The target is a DUF304 domain-containing protein from the Parcubacteria group.

Target sequence: MDNKPLFETSVLGHRVQVFFDRVVLQTWWGLGRRIDIPLDKIATIEIGGILQPSVTIGTTGGEQFIIPAFFRKKQALAHAIEQARTHKM

Starting antibody Fv, numbered sequentially along each chain: VH: EVQLVESGAEVKKPGSSVKVSCMASGGSFGILIISWVRQAPGQGLEWMGGILAILGMTNYAQKFQGRVTITADASTSTVYMELSSLRSEDTAVYYCARVLIIDDEPDSKPYLDVWGQGTTVTVSS VL: QSALTQPASLSGSPGQSITISCSGSSSNIGRYDYVSWYQQHPGKAPKLIIYDVSKRPSGVSDRLSGSKSGTTASLTISGLQAEDEADYYCSSEDSGKGAVFGGGTKLTVL

Predicted structure:
């Protein structure tokens, strides 16, 4: 029953959405590969520096997902994930 | 201020490949998104694909999927578009253009605010 | 044909106002407020004149304005001048196709 993401952004058709229980990654403007990452499986969140316009999510299973985001959106994305993980609503 | 300079005109035979370069000067390569747009003689604009240069992350129009490859070289601040299996209908002017990034918007939008001068590719037998 | 439909040609007299339409669908203009317009003079690269439906880049005349209603975007040029004679393209993002352009409108100033 999570119709609206807490946060979303996209770069060149690669979209990220943060929900209260998961992060959803989709490519090709919604027509491509979809990956749902449950928040409780997220082990690390790394915010890229100025030459790395990305946020990297590491899972407990050792997978890494590089999510493109620019400027304040890097911090906003990381903040939205942390806020959802702590269930501060 | 970003400027985009493209490589010179090309004459190619059907079945061959062409690789057009787009050198960026000014601005930051780390936030550079380049789209490629072509225009056949007397025709309109057609989006081919784009790249987030520093990450090498690409997306291609369905029509060109499998024939187009877009790459970037950070050491020379240059983006490349390669189109393979050329046909006569690929005769066009090929533009690179920068995608405008607006910090306050939820996503990057397909606004092309800086354009290269265009590269004419002629495919003839 | 093009995902966005524009009239192929329009004409107007100096001093008149003219509006170029750009008809899309619920998968593009009707879905997002991602509308841009480009002006192209013969032999030149396109130039961004309107973004975000109605915003003008620095250096673009306030005689040019953009709007949208439903699935149709519009570019209005007031006080037509000879320099406005060019090809005009609308553009948007399509949920299934990525960036899309209209077929273009040749504007003649008579």
């Amino acid at each position: 029953m999570d119709n609206k993401p807490l946060f979303e952004t996209s770069v060149l058709g690669h979209r990220v959405q943060v929900f209260f229980d998961r992060v959803v990654l989709q490519t090709w403007w919604g027509l491509g590969r979809r990956i749902d990452i449950p928040l409780d499986k997220i082990a690390t969140i790394e915010i890229g520096g100025i030459l790395q316009p990305s946020v990297t999510i590491g899972t407990t299973g050792g997978e890494q997902f590089i999510i493109p985001a620019f400027f304040r959106k890097k911090q906003a994305l990381a903040h939205a994930i942390e806020q959802a993980r702590t269930h501060k609503m | 201020e970003v400027q985009l300079v493209e490589s010179g005109a090309e004459v190619k035979k059907p079945g061959s490949s062409v690789k057009v370069s787009c050198m960026a000067s000014g601005g930051s390569f780390g936030i550079l998104i380049i789209s490629w747009v072509r225009q056949a003689p007397g025709q309109g604009l057609e989006w081919m694909g784009g790249i987030l240069a520093i990450l090498g992350m690409t997306n291609y129009a369905q029509k060109f999927q499998g024939r187009v490859t877009i790459t970037a070289d950070a050491s020379t601040s240059t983006v490349y578009m390669e189109l393979s299996s050329l046909r006569s209908e690929d005769t066009a002017v090929y533009y690179c253009a920068r995608v405008l990034i607006i910090d306050d918007e939820p996503d990057s939008k397909p606004y092309l605010d800086v354009w290269g001068q265009g590269t004419t590719v002629t495919v003839s037998s | 044909q093009s995902a966005l439909t524009q009239p192929a040609s329009l004409s107007g007299s100096p001093g008149q106002s003219i509006t170029i339409s750009c008809s899309g669908s619920s998968s593009n203009i009707g879905r997002y407020d991602y509308v841009s317009w480009y002006q192209q003079h013969p032999g030149k690269a396109p130039k961004l004149i309107i973004y975000d439906v109605s915003k003008r880049p620095s250096g673009v005349s306030d005689r040019l304005s953009g709007s949208k209603s439903g699935t149709t975007a519009s570019l209005t040029i007031s006080g037509l001048q000879a320099e406005d004679e060019a090809d005009y393209y609308c553009s948007s993002e399509d949920s299934g196709k990525g960036a899309v352009f209209g077929g273009g409108t040749k504007l003649t100033v008579l």

All structures and binding outcomes here are computed from models of the complex, not measured.

## Step 1: Two isoleucines in CDR-H1

With VH I31L/I33P, the binder is predicted to bind more weakly than the starting design. VH I31 lies against target F70 and F71, whereas leucine turns to target L51. Proline at 33 keeps target F70 and adds L12. Leaving the aromatic pair may be the cost, although proline also constrains the backbone.

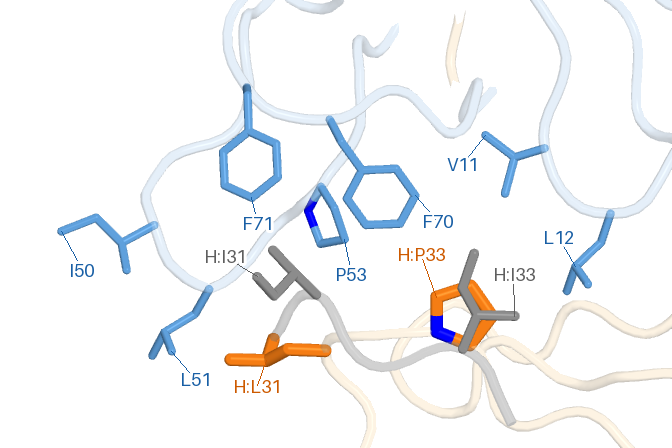
VH I31L/I33P near target L12, L51, F70 and F71, with old side chains gray, new ones orange and target residues blue. In every panel, a dashed line is a polar contact in that particular model; the text goes by what most predictions agree on, which may be fewer bonds.

## Step 2: Glycine out, glycine in

With VH G50W/D107G in place, predicted binding is about the same. Tryptophan in CDR-H2 builds a real contact with target L12, while glycine in CDR-H3 largely lets go of target T9 and S10. The effects may cancel, or both may be small.

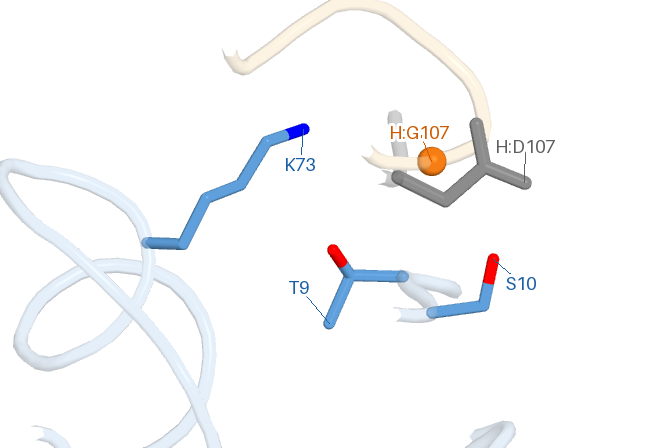
VH D107G beside target T9, S10 and K73.

## Step 3: CDR-H2 and CDR-L3

After VH I51V and VL G96Y, modelled affinity stays put. Both VH side chains merely graze target L12, and the new tyrosine only skims target W28 and W29. An aromatic ring probably offers little unless it buries surface.

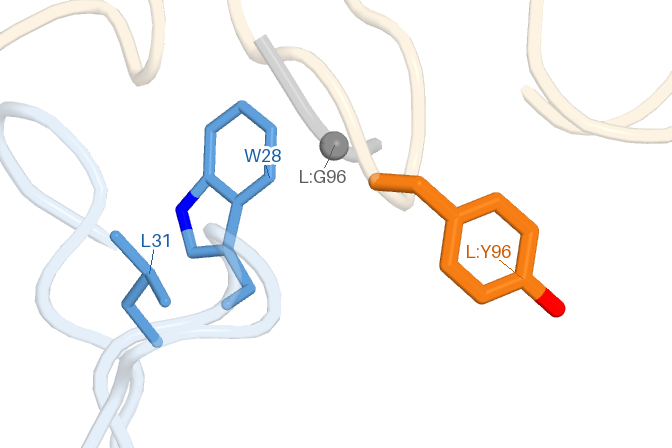
VL G96Y beside target W28 and L31.

## Step 4: Aliphatic exchanges

VH I31V/G50L is a predicted loss for binding. The shorter valine keeps target F70 but no longer reaches F71. Leucine at 50 meets target L12, yet hydrogen bonds from VH T58 to target H14 and from VH N59 to target W28 disappear. Either mutation could be responsible.

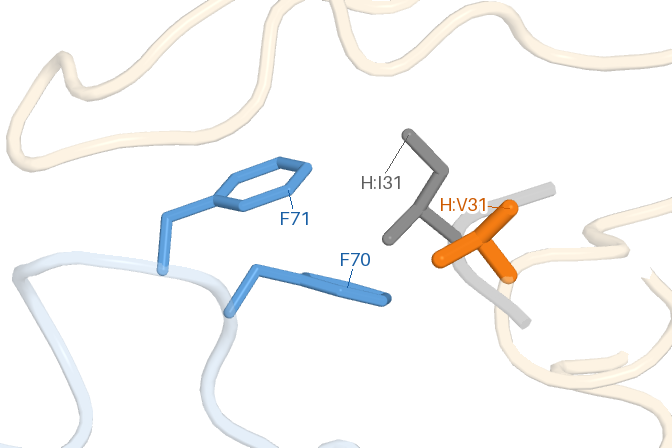
VH I31V beside target F70 and F71.

## Step 5: A pair of arginines

Computed binding after VH I33R/M57R is far worse than that of the starting design. VH I33 rests on target F70, and VH M57 on target H14 and P68. The variant cannot be placed reliably, perhaps because these largely nonpolar sites offer little to compensate a buried charge.

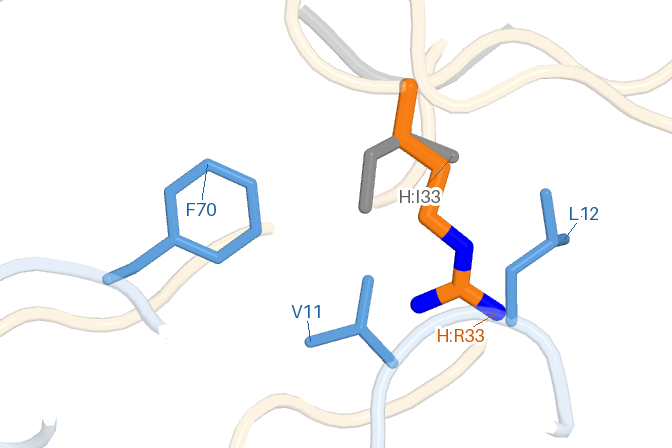
VH I33R, laid onto the earlier design's pose, near target V11, L12 and F70.

## Step 6: Leucine and valine

VH G50L with VL S95V leaves the predicted hold looser. Leucine again meets target L12, while valine, like serine, stays at the fringe of target W29 and L31. G50L now appears in two weaker designs, but bulk alone is an unlikely cause, since the tryptophan variant held level. The contacts give no clear explanation.

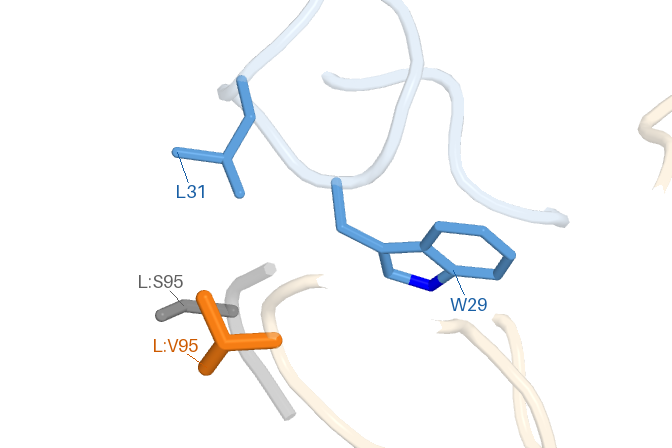
VL S95V beside target W29 and L31.

## Step 7: A longer acid

With VH D107E and VL S95A, the binder is predicted to bind about as strongly as the starting design. Glutamate trades aspartate's contact with target T9 for a hydrogen bond to S10, while VH S108 loses its bond to the target L12 backbone. Alanine remains peripheral. The polar contacts seem reshuffled without net benefit.

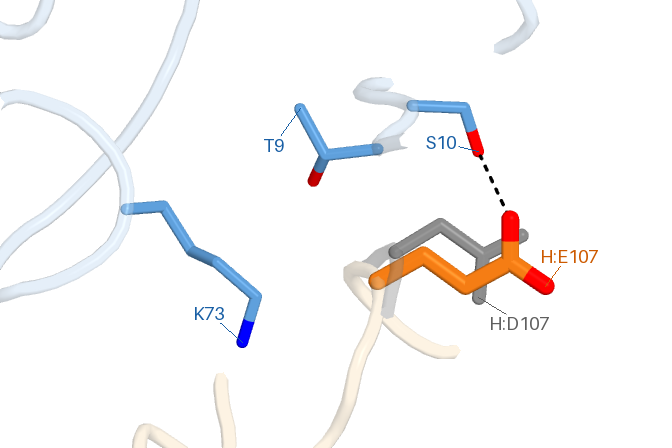
VH D107E beside target T9, S10 and K73.

## Step 8: Two glycines

With VH G30S and VL G98F in place, the model points to better binding. Both glycines make only glancing contact. Serine now settles against target L51, and phenylalanine covers target L12, a good nonpolar match. VH D107 also gains a salt bridge to target R15, and VL R31 no longer sits near that like charge. Neither mutation can claim sole credit, and both are carried forward in the best design so far.

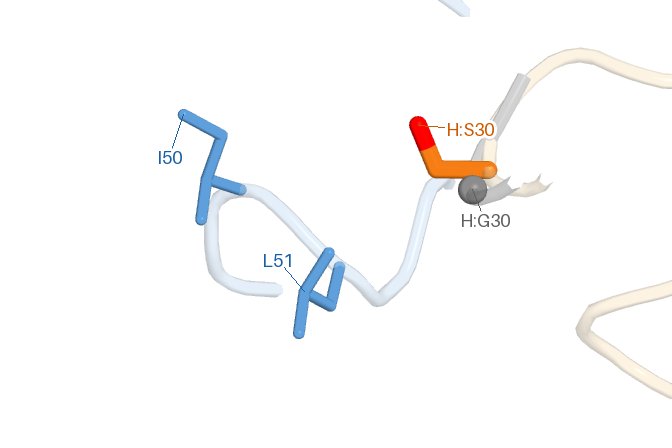
VH G30S beside target I50 and L51.

## Step 9: Aspartate and valine

After VH I31D/L55V, predicted affinity falls sharply from that of the best design so far. VH I31 covers target F70 and F71, and VH L55 covers target P53 and P68. No dependable binding arrangement emerges. Aspartate is a poor partner for phenylalanines, and valine may be too short for the prolines.

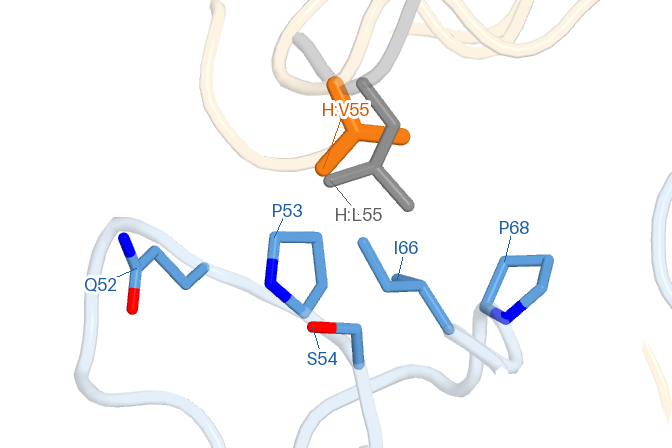
VH L55V near target P53, S54, I66 and P68.

## Step 10: Methionine and asparagine

VH L52M with VL F98N makes little difference to predicted binding. Flexible methionine extends leucine's contact with target F70 to V11, L12, H14 and P68, while asparagine gives up the phenylalanine's contact with L12. One nonpolar contact may be standing in for another. The step 8 design is retained.

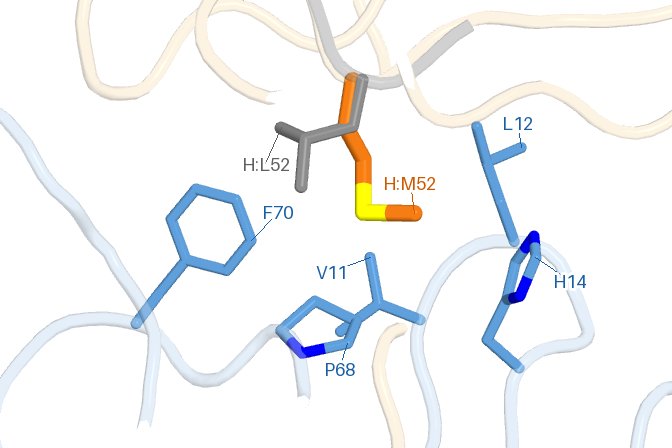
VH L52M among target V11, L12, H14, P68 and F70.

## Step 11: Glutamine and glycine

Modelled binding after VH L55Q/D103G is far worse than that of the best design so far, and the complex has no well-defined geometry. Glutamine puts a polar amide where leucine meets target P53 and P68. VH D103 only brushes target K73 here, but glycine could loosen CDR-H3. Both severe losses involving VH L55 suggest that it matters, though it never changes alone.

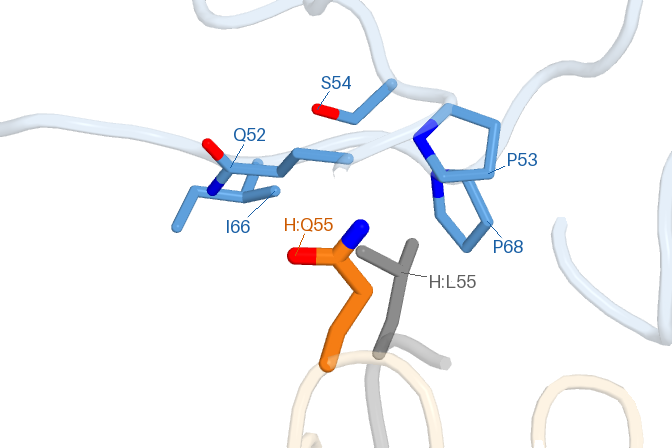
VH L55Q near target P53, S54, I66 and P68.

## Step 12: Along CDR-H3

VH P106H/K109N leaves the predicted hold tighter. Proline's backbone hydrogen bond to target K73 goes, and both new residues touch the target only lightly. The notable changes are next door: VH D104 moves its salt bridge from target R72 to K73, and VH D103 bonds to the R72 backbone. Removing a rigid proline and a positive charge may help this acidic loop fit the basic helix. Both mutations join the best design so far.

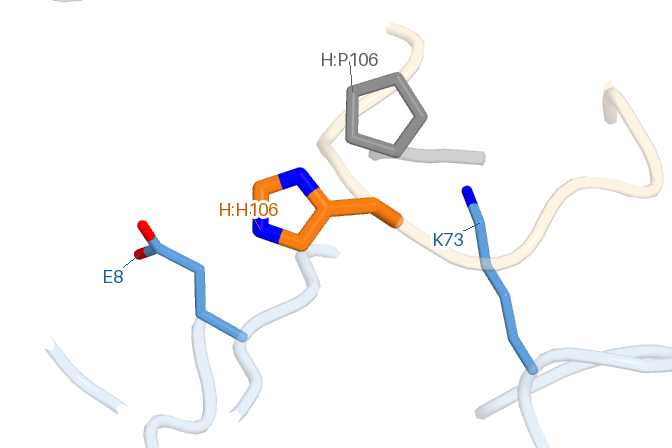
VH P106H beside target E8 and K73.

## Step 13: Isoleucine and proline

With VH V99I/H106P, the binder is predicted to bind more weakly than the step 12 design. Isoleucine just reaches target L12, where valine has no lasting contact. Proline, like histidine, is marginal to the interface, but the VH D103 bond to target R72 and the VH D104 bridge to target K73 both vanish. This suggests an indirect effect through loop shape.

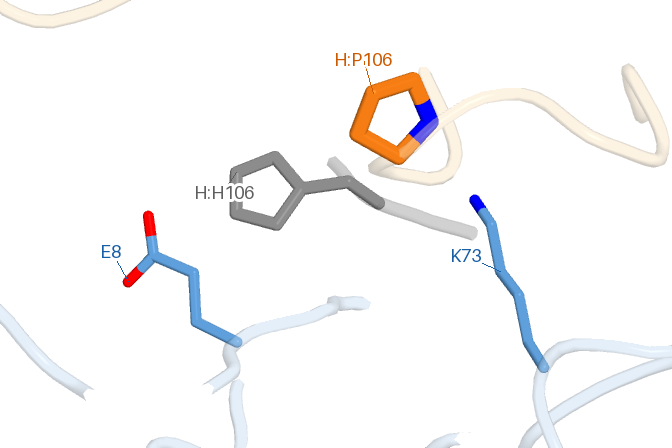
VH H106P beside target E8 and K73.

## Step 14: Arginine and leucine

With VH H106R/S108L in place, computed binding is worse. Arginine stays at the edge of target K73, a like charge, and leucine mostly loses serine's close fit against target S10. The bridge from VH D104 to target K73 is again absent, so simply avoiding proline does not secure it.

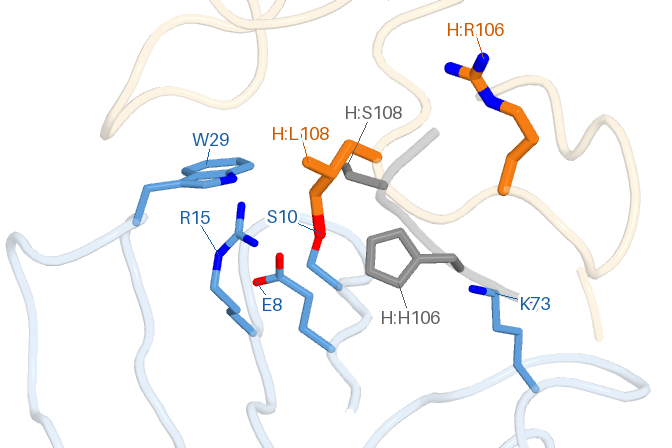
VH H106R/S108L near target E8, S10, R15 and K73.

## Step 15: Threonine and proline

After VH S28T/H106P, predicted affinity decreases. Neither residue at VH 28 engages the target steadily. Proline forms a backbone hydrogen bond to target T9, but VH D104 loses target K73 and VL Y32 slips off target R15. Together with step 13, this points to histidine suiting VH 106 better, although neither step isolates it.

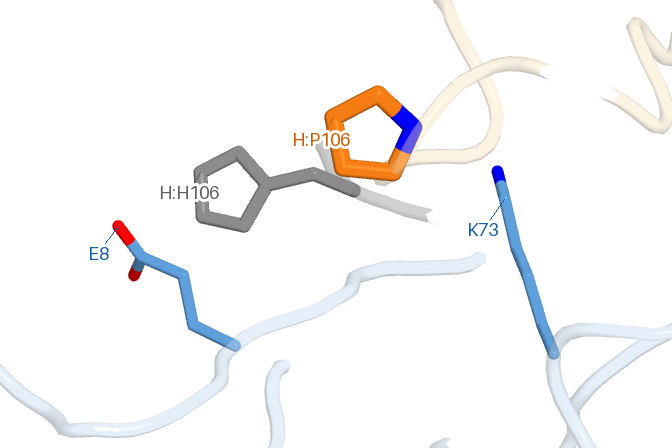
VH H106P near target E8 and K73.

## Step 16: An aromatic in CDR-L1

VH I51N with VL Y32W counts as a loss in the model. Tryptophan preserves tyrosine's contacts with target E8 and R15 but not its hydrogen bond to E8. Asparagine, like isoleucine, scarcely meets target L12, though it could unsettle CDR-H2. VH I31 also loses target F70, so the missing hydroxyl is only one possible cause.

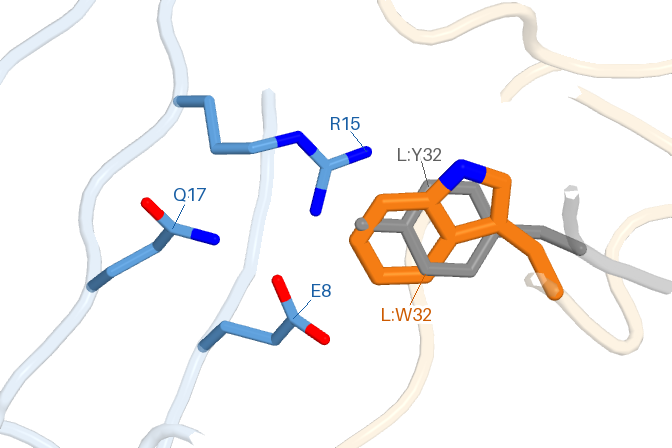
VL Y32W beside target E8, R15 and Q17.

## Step 17: Two larger side chains

Predicted binding after VH I33F/D104E is far worse than that of the best design so far. Phenylalanine adds target V11 to isoleucine's L12 and F70, and glutamate moves the salt bridge from target K73 to R72. The binder shifts as a whole: VL Y32 and E93 lose target R15, and VL F98 loses target L12. The extra bulk may pry VL out of position.

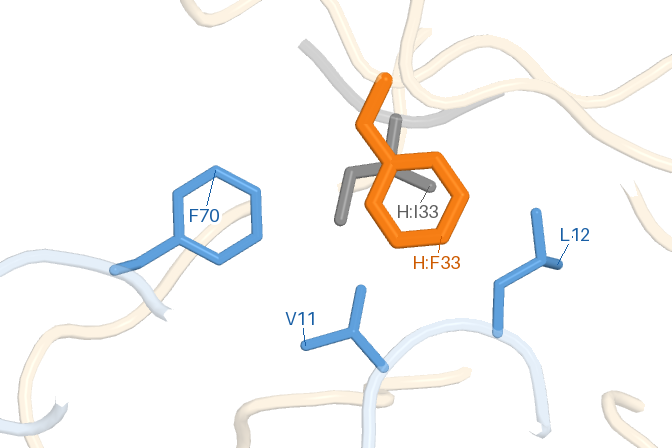
VH I33F beside target V11, L12 and F70.

## Step 18: Two changes of charge

VH D107T with VL S95R leaves the modelled hold much looser. Threonine, like aspartate, only skirts target T9, S10 and K73, and VL 95 has no stable contact before or after. Nevertheless, VL Y32 and E93 lose target R15, and VH N59 loses its close fit against target L12. The more positive binder may suit this basic surface poorly, but local contacts do not explain the size of the drop.

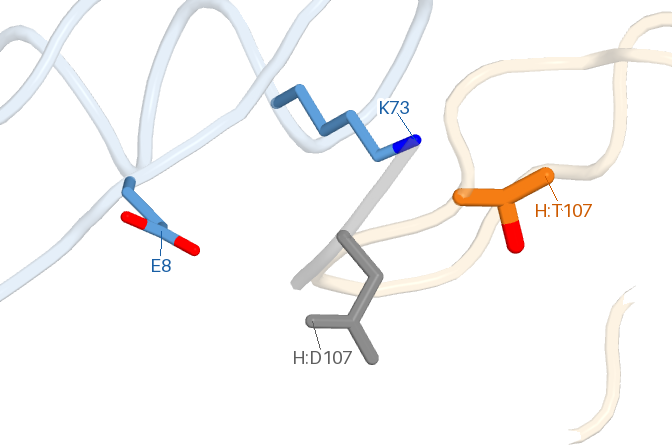
VH D107T beside target E8 and K73.

## What the predictions favor

The best design overall comes from step 12 and carries VH G30S/P106H/K109N and VL G98F. It is predicted to bind better than the start, with moderate confidence in its interface.

Final sequences: VH: EVQLVESGAEVKKPGSSVKVSCMASGGSFSILIISWVRQAPGQGLEWMGGILAILGMTNYAQKFQGRVTITADASTSTVYMELSSLRSEDTAVYYCARVLIIDDEHDSNPYLDVWGQGTTVTVSS VL: QSALTQPASLSGSPGQSITISCSGSSSNIGRYDYVSWYQQHPGKAPKLIIYDVSKRPSGVSDRLSGSKSGTTASLTISGLQAEDEADYYCSSEDSGKFAVFGGGTKLTVL

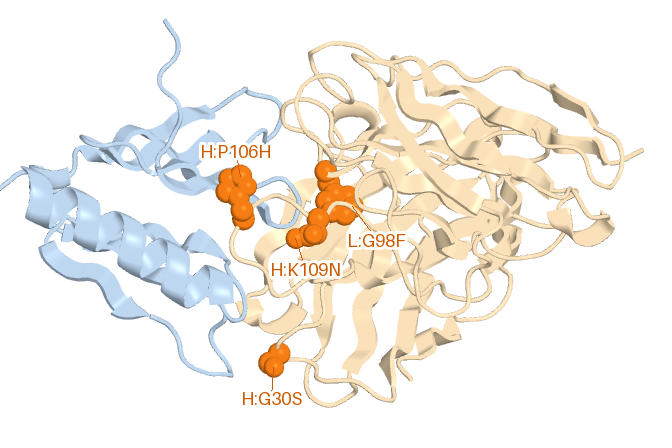
The final complex, with the target pale blue, the binder pale orange and side chains that differ from the start as orange spheres.

The predictions favor a nonpolar core of closely matched side chains. VH I31, I33, L52 and I101 gather around target F70 and F71, while VH I54, L55 and M57 cover the patch formed by target P53, P68 and H14. Small VH S30 suits target L51, and VL F98 covers target L12, though VH M52 may substitute for that contact.

Around this core, they favor acids facing the target's basic residues: VH D103 and D104 at R72 and K73, and VL E93 at R15. VL Y32 supplies a hydrogen bond to target E8, and histidine at VH 106 appears to support the CDR-H3 arrangement.

Since mutations come in pairs, individual blame is tentative. The models nonetheless argue against charged or polar residues in the core, shortening VH 31 or 55, a bulky ring at VH 33, leucine at VH 50, proline at VH 106 and added arginines.